# Reading the interface of a minibinder against a Bacillaceae cytosolic protein

The target was a cytosolic protein from Bacillaceae, or possibly one domain of it.

Target sequence: RRSCDMGLKEFFSNRTETSENHQVKELRTRYYKTTKTQAMKVVKEMLEQEPRITLLDVSEDRGEINAEFIKPKRAYLVVNIITVFPYRTAIDFAIITKTSLPMDFGYSKKETLALYERLDKHLEFVGTSLSEKEQV

Starting minibinder: MSERRRVYREASREADRKFREVIGDTPEAIALYMRIKKALGRIYFDPEKPESLRRLFKALNRSSDLKYLERAVEEAEQ

Backbone model:
């Protein structure tokens, strides 16, 4: 008997999250040469400059930023910022599109990659993963 | 605000405490910690599944074993 998890696939279809071992290499967690405090500041400013985004909550102690995309599609944005060594800080994203459709046609993935590309312009990127190395 | 928001905040704070004070910072632990933090946020935005949030919070309170916690977050991510 096939185990059907349509609810799980539907969530994955209308959302994108980064992770250490993500199958898609460009969605693997990115590490930057910075502190948690500076990374929080850069991300917060980046999101504040985006007219499509409203900040919902910022917790420096927990390294968390929650926000909402208002258009073109409504989506929640979760940011996690964790310093693993002095001047090596991981930044992860999760974007959850609020749609009645079973998928968002790549919207959340596109926005996630755009956020990383903007981060790379403001912070010094140093690598993608602690547990899996991307070689040559 | 709401009970869901309160449980989410408590679970996130407990994850922070558990991994900082008990489990530590090996690469495996860091990866699991980040996975758990993201799962909490995802679950918070799914109002039809409040029990998943409680179950993950309960698992965080009960154990420091990485395999146990990894299994708990896998179940919560479903």
């Amino acid at each position: 008997r096939r185990s059907c998890d349509m609810g799980l696939k539907e969530f994955f279809s209308n959302r994108t999250e980064t992770s250490e071992n993500h199958q898609v290499k460009e969605l693997r967690t990115r590490y930057y040469k910075t502190t948690k405090t500076q990374a929080m500041k850069v991300v917060k400013e980046m999101l504040e400059q985006e007219p499509r985004i409203t900040l919902l909550d910022v917790s420096e102690d927990r390294g968390e930023i929650n926000a909402e995309f208002i258009k073109p599609k409504r989506a929640y944005l979760v940011v996690n910022i964790i310093t693993v060594f002095p001047y090596r800080t991981a930044i992860d994203f999760a974007i959850i599109t609020k749609t009645s459709l079973p998928m968002d046609f790549g919207y959340s993935k596109k926005e996630t990659l755009a956020l990383y590309e903007r981060l790379d312009k403001h912070l010094e990127f140093v690598g993608t993963s602690l547990s899996e190395k991307e070689q040559v | 605000m709401s009970e869901r928001r309160r449980v989410y905040r408590e679970a996130s704070r407990e994850a922070d405490r558990k991994f900082r004070e008990v489990i530590g910072d090996t690469p495996e632990a860091i990866a699991l910690y980040m996975r758990i933090k993201k799962a909490l946020g995802r679950i918070y935005f799914d109002p039809e599944k409040p029990e998943s949030l409680r179950r993950l919070f309960k698992a965080l309170n009960r154990s420091s074993d990485l395999k146990y916690l990894e299994r708990a977050v896998e179940e919560a991510e479903q």

All structures and binding outcomes described here came from computation, not from experiment.

## Variant 1: T26S/M34L/F45L

In the starting binder, loop residue T26 had no lasting contact with the target. On helix 2, M34 lay against target E20, I82 and A90, and F45 against target Y76 and V78.

Computed binding rose sharply, and this variant became the current lead. S26 stayed clear of the target, L34 kept target I82 and A90, and L45 settled against target N66 and Y76. The leucines may have fitted these surfaces more neatly, but this comparison could not divide the credit among the mutations.

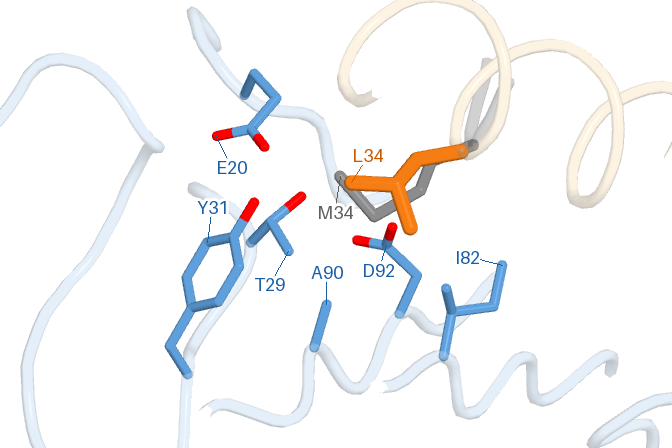
M34L near target E20, I82 and A90, with the old side chain gray, the new one orange and target residues blue. Only one of the repeated predictions is pictured each time, with dashes for its possible hydrogen bonds; the text goes by what most predictions agree on, which may be fewer bonds.

## Variant 2: R5E/L34R/L45R

Binder R5, on helix 1, formed a salt bridge with target D57. L34 covered target I82 and A90, while L45 met target N66 and Y76.

Computed binding went down, so the current lead stayed. E5 lost the bridge, R34 paired with target E20 and D92, and R45 paired with target E64 but approached the positive target R62. The binder shifted, and its Y8 lost hydrogen bonds to target E64 and N66. The new charge pairs apparently did not repay that disruption.

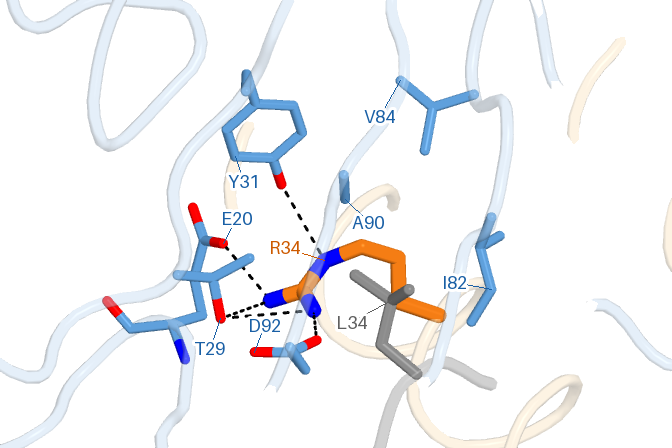
L34R among target E20, T29, Y31, I82 and D92.

## Variant 3: K37M

Binder K37, on helix 2, made a salt bridge with target E64, hydrogen-bonded to the backbone of target R62 and leaned on target I82.

The mutation drove computed binding far down, and the lysine was kept. The complex could no longer be modelled reliably. Methionine offers similar bulk without the charged amino group, which suggested that the polar interactions at the lysine's tip anchored the binder.

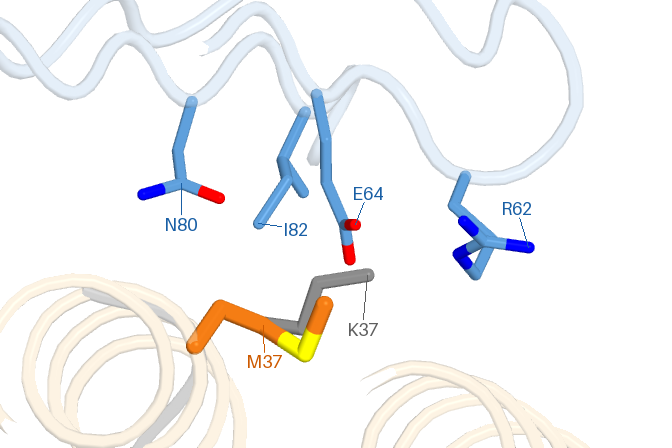
K37M overlaid on the earlier pose, near target R62, E64, N80 and I82.

## Variant 4: S12K

The hydroxyl of binder S12, on helix 1, was hydrogen-bonded to target E64.

Computed binding fell steeply, and the variant was dropped. No dependable binding arrangement emerged. Lysine might seem a natural partner for a glutamate, but it probably needed more room than the site offered, and would have brought its charge near target R62 and binder K37.

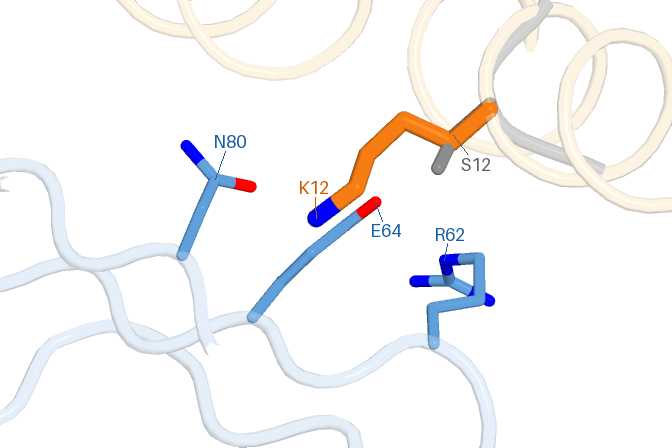
S12K superposed on the earlier pose, beside target R62, E64 and N80.

## Variant 5: D16E

Binder D16, further along helix 1, only grazed target R62.

With glutamate here, computed binding went down, and D16 stayed. The longer side chain brushed target K36, D61 and R62 without engaging them firmly, while binder S12 gained a hydrogen bond to target R62. These contacts did not explain the decline.

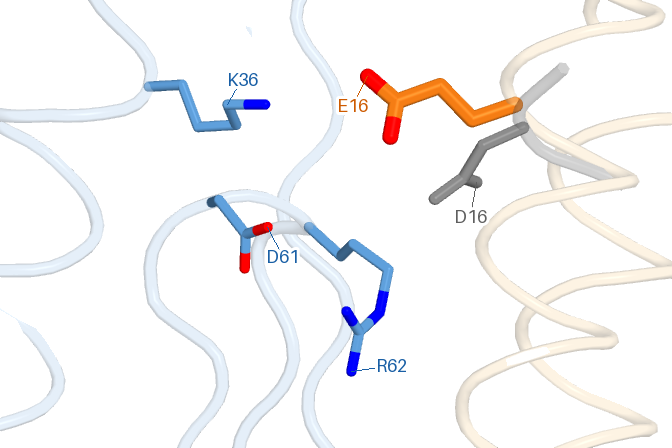
D16E with target K36, D61 and R62.

## Variant 6: Y33V/K38E/G41Y

All these mutations lay on binder helix 2. Y33 rested on target I82, and G41 just reached target V78. K38 lay against target E17 and D92 and hydrogen-bonded to the backbone of target T18.

There was a large drop in computed binding, and nothing was carried forward. The binder's placement became uncertain. Valine removed an aromatic surface, glutamate put a negative charge among acidic residues, and tyrosine added bulk where glycine had allowed a close approach. Any of them could have been responsible.

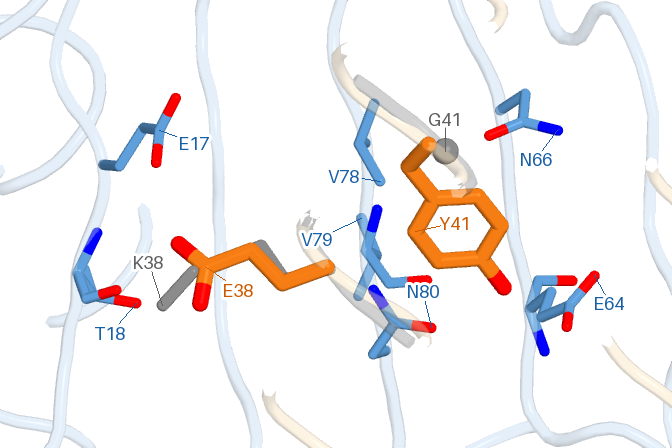
K38E and G41Y laid over the earlier pose, with target E17, T18, V78 and N80.

## Variant 7: R9W/L34V/G41R

Binder R9, on helix 1, lay against target R62 despite their shared charge. L34 contacted target I82 and A90, and G41 skimmed target V78.

Computed binding went far down, leaving the current lead in place. Again there was no trustworthy model of the complex. Crowding at position 41 was a plausible cause, shared with the previous variant, but the shorter valine or the bulky tryptophan could also have been to blame.

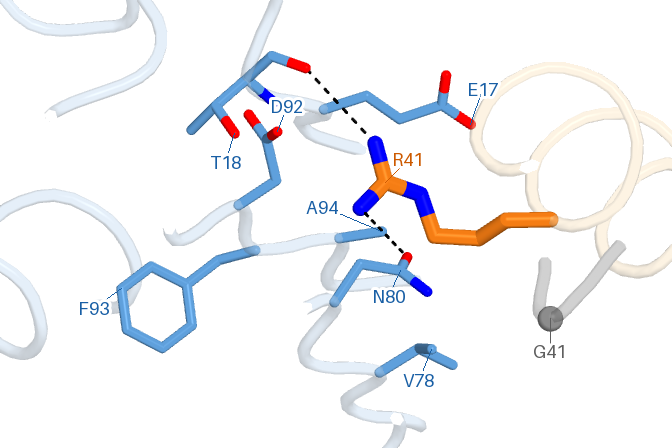
G41R near target E17, V78, N80, D92 and A94.

## Variant 8: L45Y

Binder L45, at the end of helix 2, sat against target N66 and Y76.

Tyrosine lowered computed binding greatly and was not kept. Y45 retained those neighbors and added target V78, but binder Y8 lost its hydrogen bonds to target E64 and N66, and binder K38 lost its bond to the backbone of target T18. The rigid ring probably fitted only by unsettling the rest of the interface.

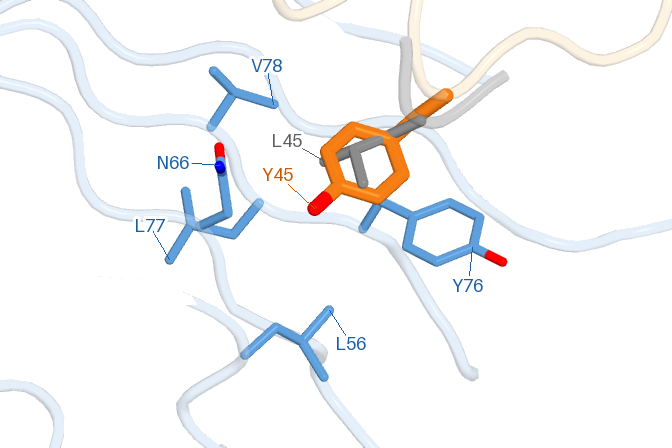
L45Y beside target N66, Y76 and V78.

## Variant 9: Y33W

The ring of binder Y33 lay on target I82, a hydrophobic strand residue.

Computed binding went up, and W33 entered the current lead. Tryptophan kept the same partner, probably covering it better with its broader ring. Elsewhere, binder K38 gained a salt bridge with target D92, although binder R20 came near the similarly charged target K36.

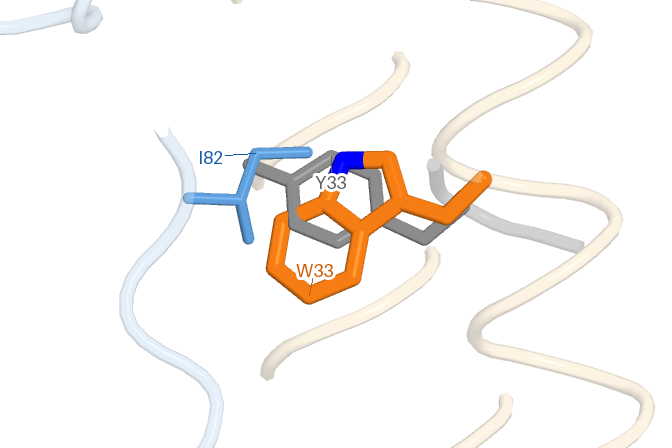
Y33W next to target I82.

## Variant 10: S12T

Binder S12 still supplied its hydrogen bond to target E64.

Threonine sent computed binding far down, so serine remained. The binder had no reliably predicted position on the target. Since threonine keeps the hydroxyl, its extra methyl group and lower helix propensity were the likely problems. Together with S12K, this pointed to a site with very little spare room.

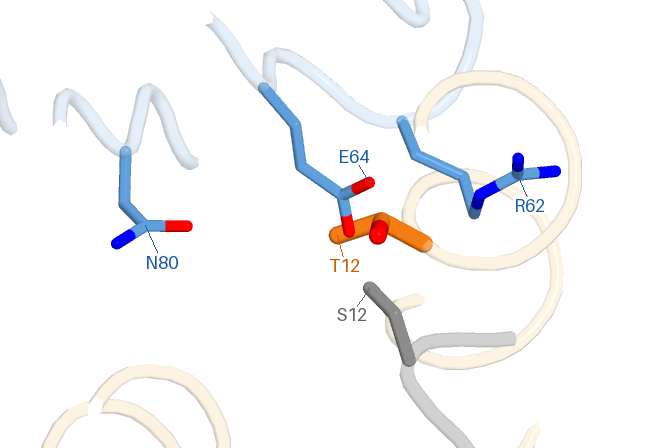
S12T placed on the earlier pose, with target R62, E64 and N80.

## Variant 11: D46N

Binder D46, in the loop after helix 2, made only glancing contact with target Y76.

This time computed binding went up, and the current lead took on N46. The asparagine made no persistent target contact. Binder D25 now met target F85 and binder L34 met target E20, while a salt bridge from binder R9 to target D57 disappeared. Removing the charge may have let the binder settle differently, but no direct contact accounted for the gain.

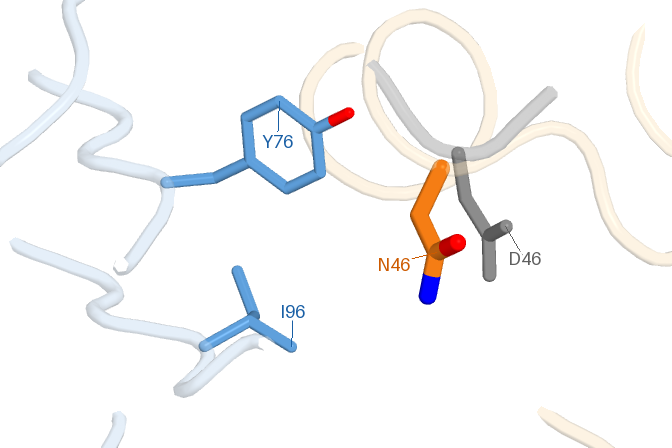
D46N with target Y76 and I96.

## Variant 12: S12T/P27V/N46Y

Binder S12 hydrogen-bonded to target E64, P27 at the start of helix 2 lightly touched target L130, and N46 had no regular partner on the target.

Computed binding dropped heavily, and the variant was set aside. No convincing complex was predicted. S12T alone had already had this effect, so the result said little about P27V or N46Y.

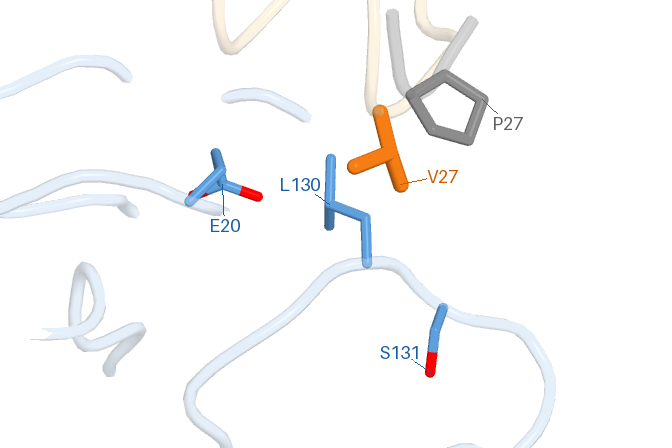
P27V overlaid on the earlier pose, near target E20, L130 and S131.

## Variant 13: Y44F

Binder Y44, late in helix 2, had marginal contact with target N66.

Computed binding was essentially unchanged, and the current lead kept its tyrosine. F44 brushed the same residue, suggesting that the hydroxyl contributed little.

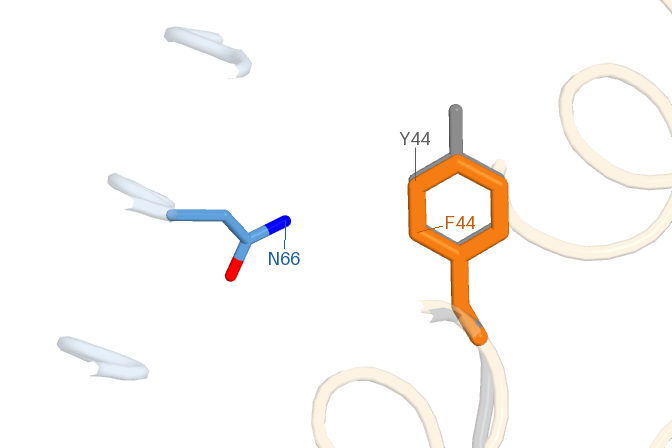
Y44F beside target N66.

## Variant 14: V22S

Binder V22, on helix 1, made no sustained contact with the target.

The mutation left computed binding about level and was not adopted. S22 also stayed out of the interface, which probably explained why a polar replacement was tolerated.

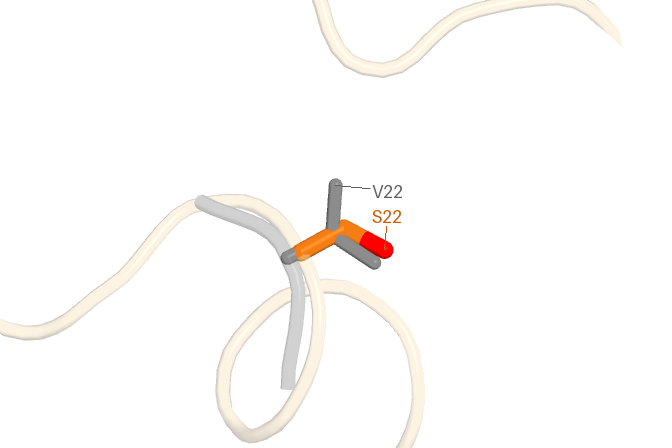
V22S, with no target residue close enough to draw.

## Variant 15: R42E

Binder R42, on helix 2, formed a salt bridge with target E17. It also lay against target I96 and the positively charged target R15.

Reversing the charge brought computed binding far down, and R42 stayed. E42 paired with target R15 and still met target I96, but now sat near the acidic target E17. One repulsion had replaced another, and a short, charged side chain probably suited this partly hydrophobic site less well than arginine's long stem.

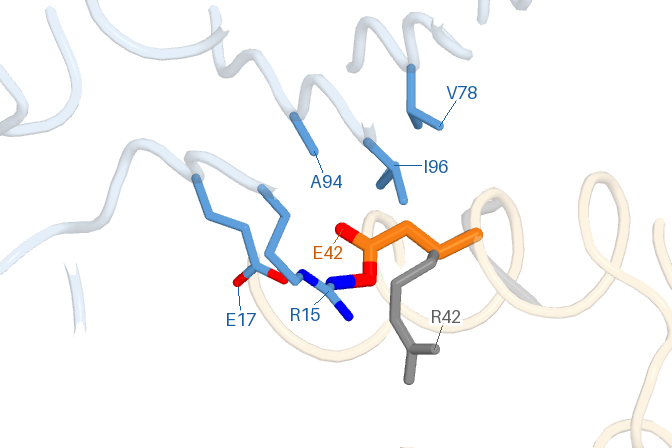
R42E among target R15, E17, A94 and I96.

## Variant 16: L45F

This mutation restored the starting residue. Binder L45 contacted target N66 and Y76, and its backbone hydrogen-bonded to the latter.

Computed binding fell a long way, so leucine was retained. F45 kept target N66 but lost both interactions with target Y76, while binder R42 moved against target E17. As with tyrosine, an aromatic ring seemed to fit poorly. The reversal also suggested that F45L had contributed to the gain in variant 1.

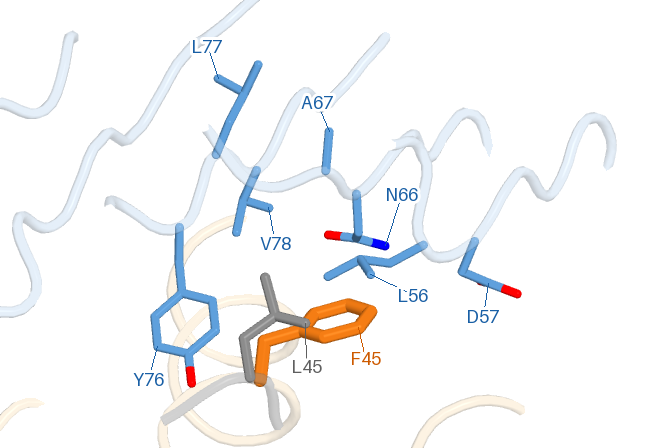
L45F near target N66, Y76 and V78.

## Variant 17: I30E

Binder I30, early in helix 2, nestled against target V84 and L130.

A steep fall in computed binding followed, and the current lead was unchanged. The prediction gave no dependable docking. Glutamate would have removed a hydrophobic contact and pressed a charge against nonpolar side chains that could not compensate for its lost water.

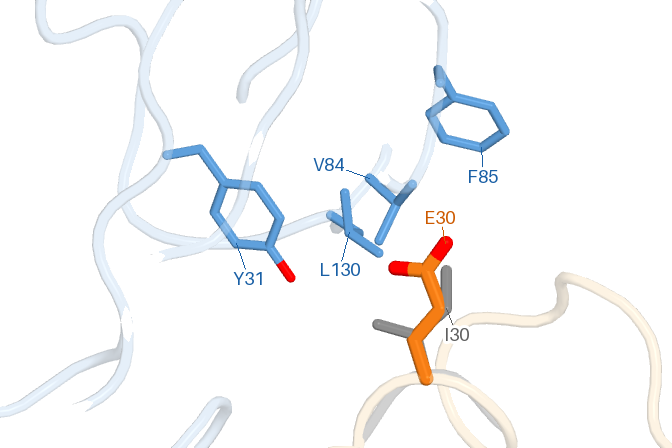
I30E superposed on the earlier pose, with target Y31, V84, F85 and L130.

## Variant 18: R9S/K37H/N46Q

Binder R9 lay against target R62, and N46 remained free of the target. K37 bridged to target E64, hydrogen-bonded to the backbone of target R62 and touched target N80.

Computed binding went down markedly, and none of the mutations was kept. S9 hydrogen-bonded to target R62, and Q46 grazed target R15 and I96. H37 rested on target I82 without the lysine's polar bonds. Binder W33 gained target V84, but binder K38 lost its bridge to target D92. Given K37M, losing the lysine was the likeliest cause, though it was not isolated here.

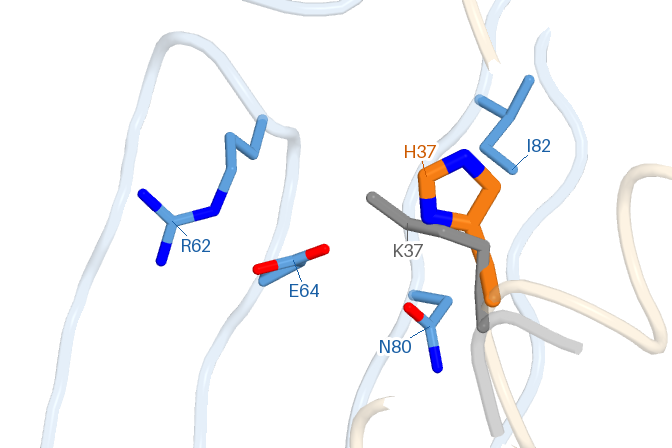
K37H with target R62, E64, N80 and I82.

## Variant 19: R42I/I43L/F57Y

Binder R42 still paired with target E17 while lying against target R15 and I96. Neither I43 on helix 2 nor F57 on helix 3 had a lasting target contact.

Computed binding went up, and all three mutations joined the current lead. I42 lay against target E17, A94 and I96, while L43 and Y57 stayed off the target. Binder P27 gained target S131, binder D25 left target F85, and binder R20 moved away from target K36. Hydrophobic contact and relief from the repulsion with target R15 may have outweighed the lost salt bridge, but the other mutations could also have helped through the binder's fold.

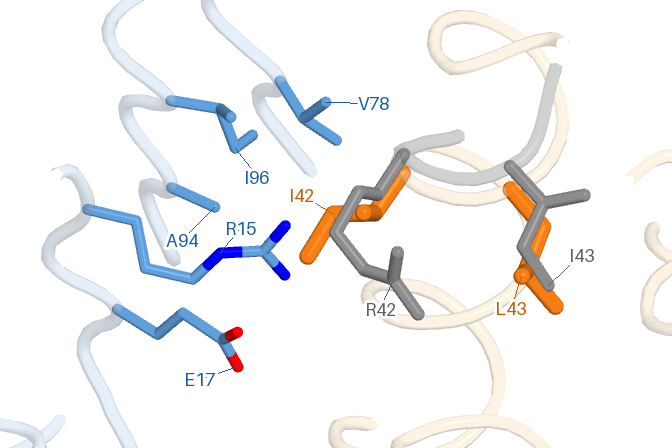
R42I and I43L near target R15, E17, A94 and I96.

## The final design

Variant 19 was the best design overall, carrying T26S/Y33W/M34L/R42I/I43L/F45L/D46N/F57Y. Its computed binding was far above that of the starting binder, and its interface was predicted with confidence.

Final sequence: MSERRRVYREASREADRKFREVIGDSPEAIALWLRIKKALGILYLNPEKPESLRRLYKALNRSSDLKYLERAVEEAEQ

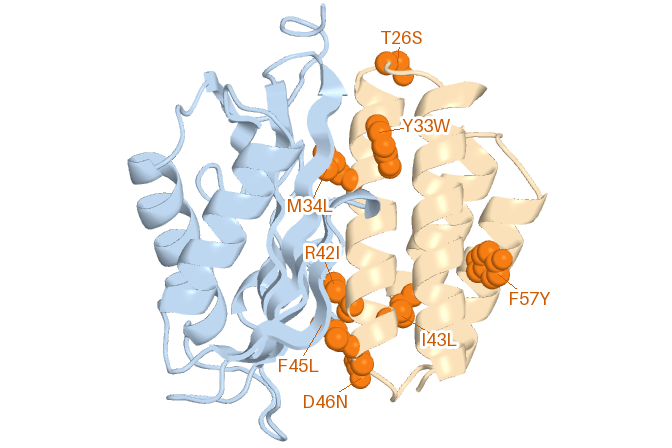
The final complex, with the target pale blue, the binder pale orange and side chains that differ from the start as orange spheres.

## What this target wants from a binder

The predictions favored a binder that laid helix 2 across the target's strands, with hydrophobic side chains of the right shape. Binder I30 covered target V84 and L130, and W33 did better than tyrosine on target I82. Binder L45, against target N66 and Y76, was much preferred to either aromatic tried. L34 near target I82 and A90, and I42 near target A94 and I96, also fitted this pattern, although both arrived with other mutations.

The favored polar anchors centered on target E64. Binder position 37 called for lysine, which also reached the backbone of target R62, and position 12 for a small serine. In the final model, binder Y8 hydrogen-bonded to target E64 and N66, binder K38 held target D92 and the backbone of target T18, and binder R5 paired with target D57. The importance of these supporting residues was not tested individually.

The predictions argued against glutamate at binder positions 16, 30 and 42, larger residues at 12, and removing the charge at 37. Glycine looked the safer choice at 41, though bulky replacements were tried only in combination. Neutral asparagine was preferred to aspartate at 46, while V22S and Y44F made little difference. Above all, the predictions favored a close fit that preserved the polar bonds around target E64 over new salt bridges or extra bulk that disturbed them.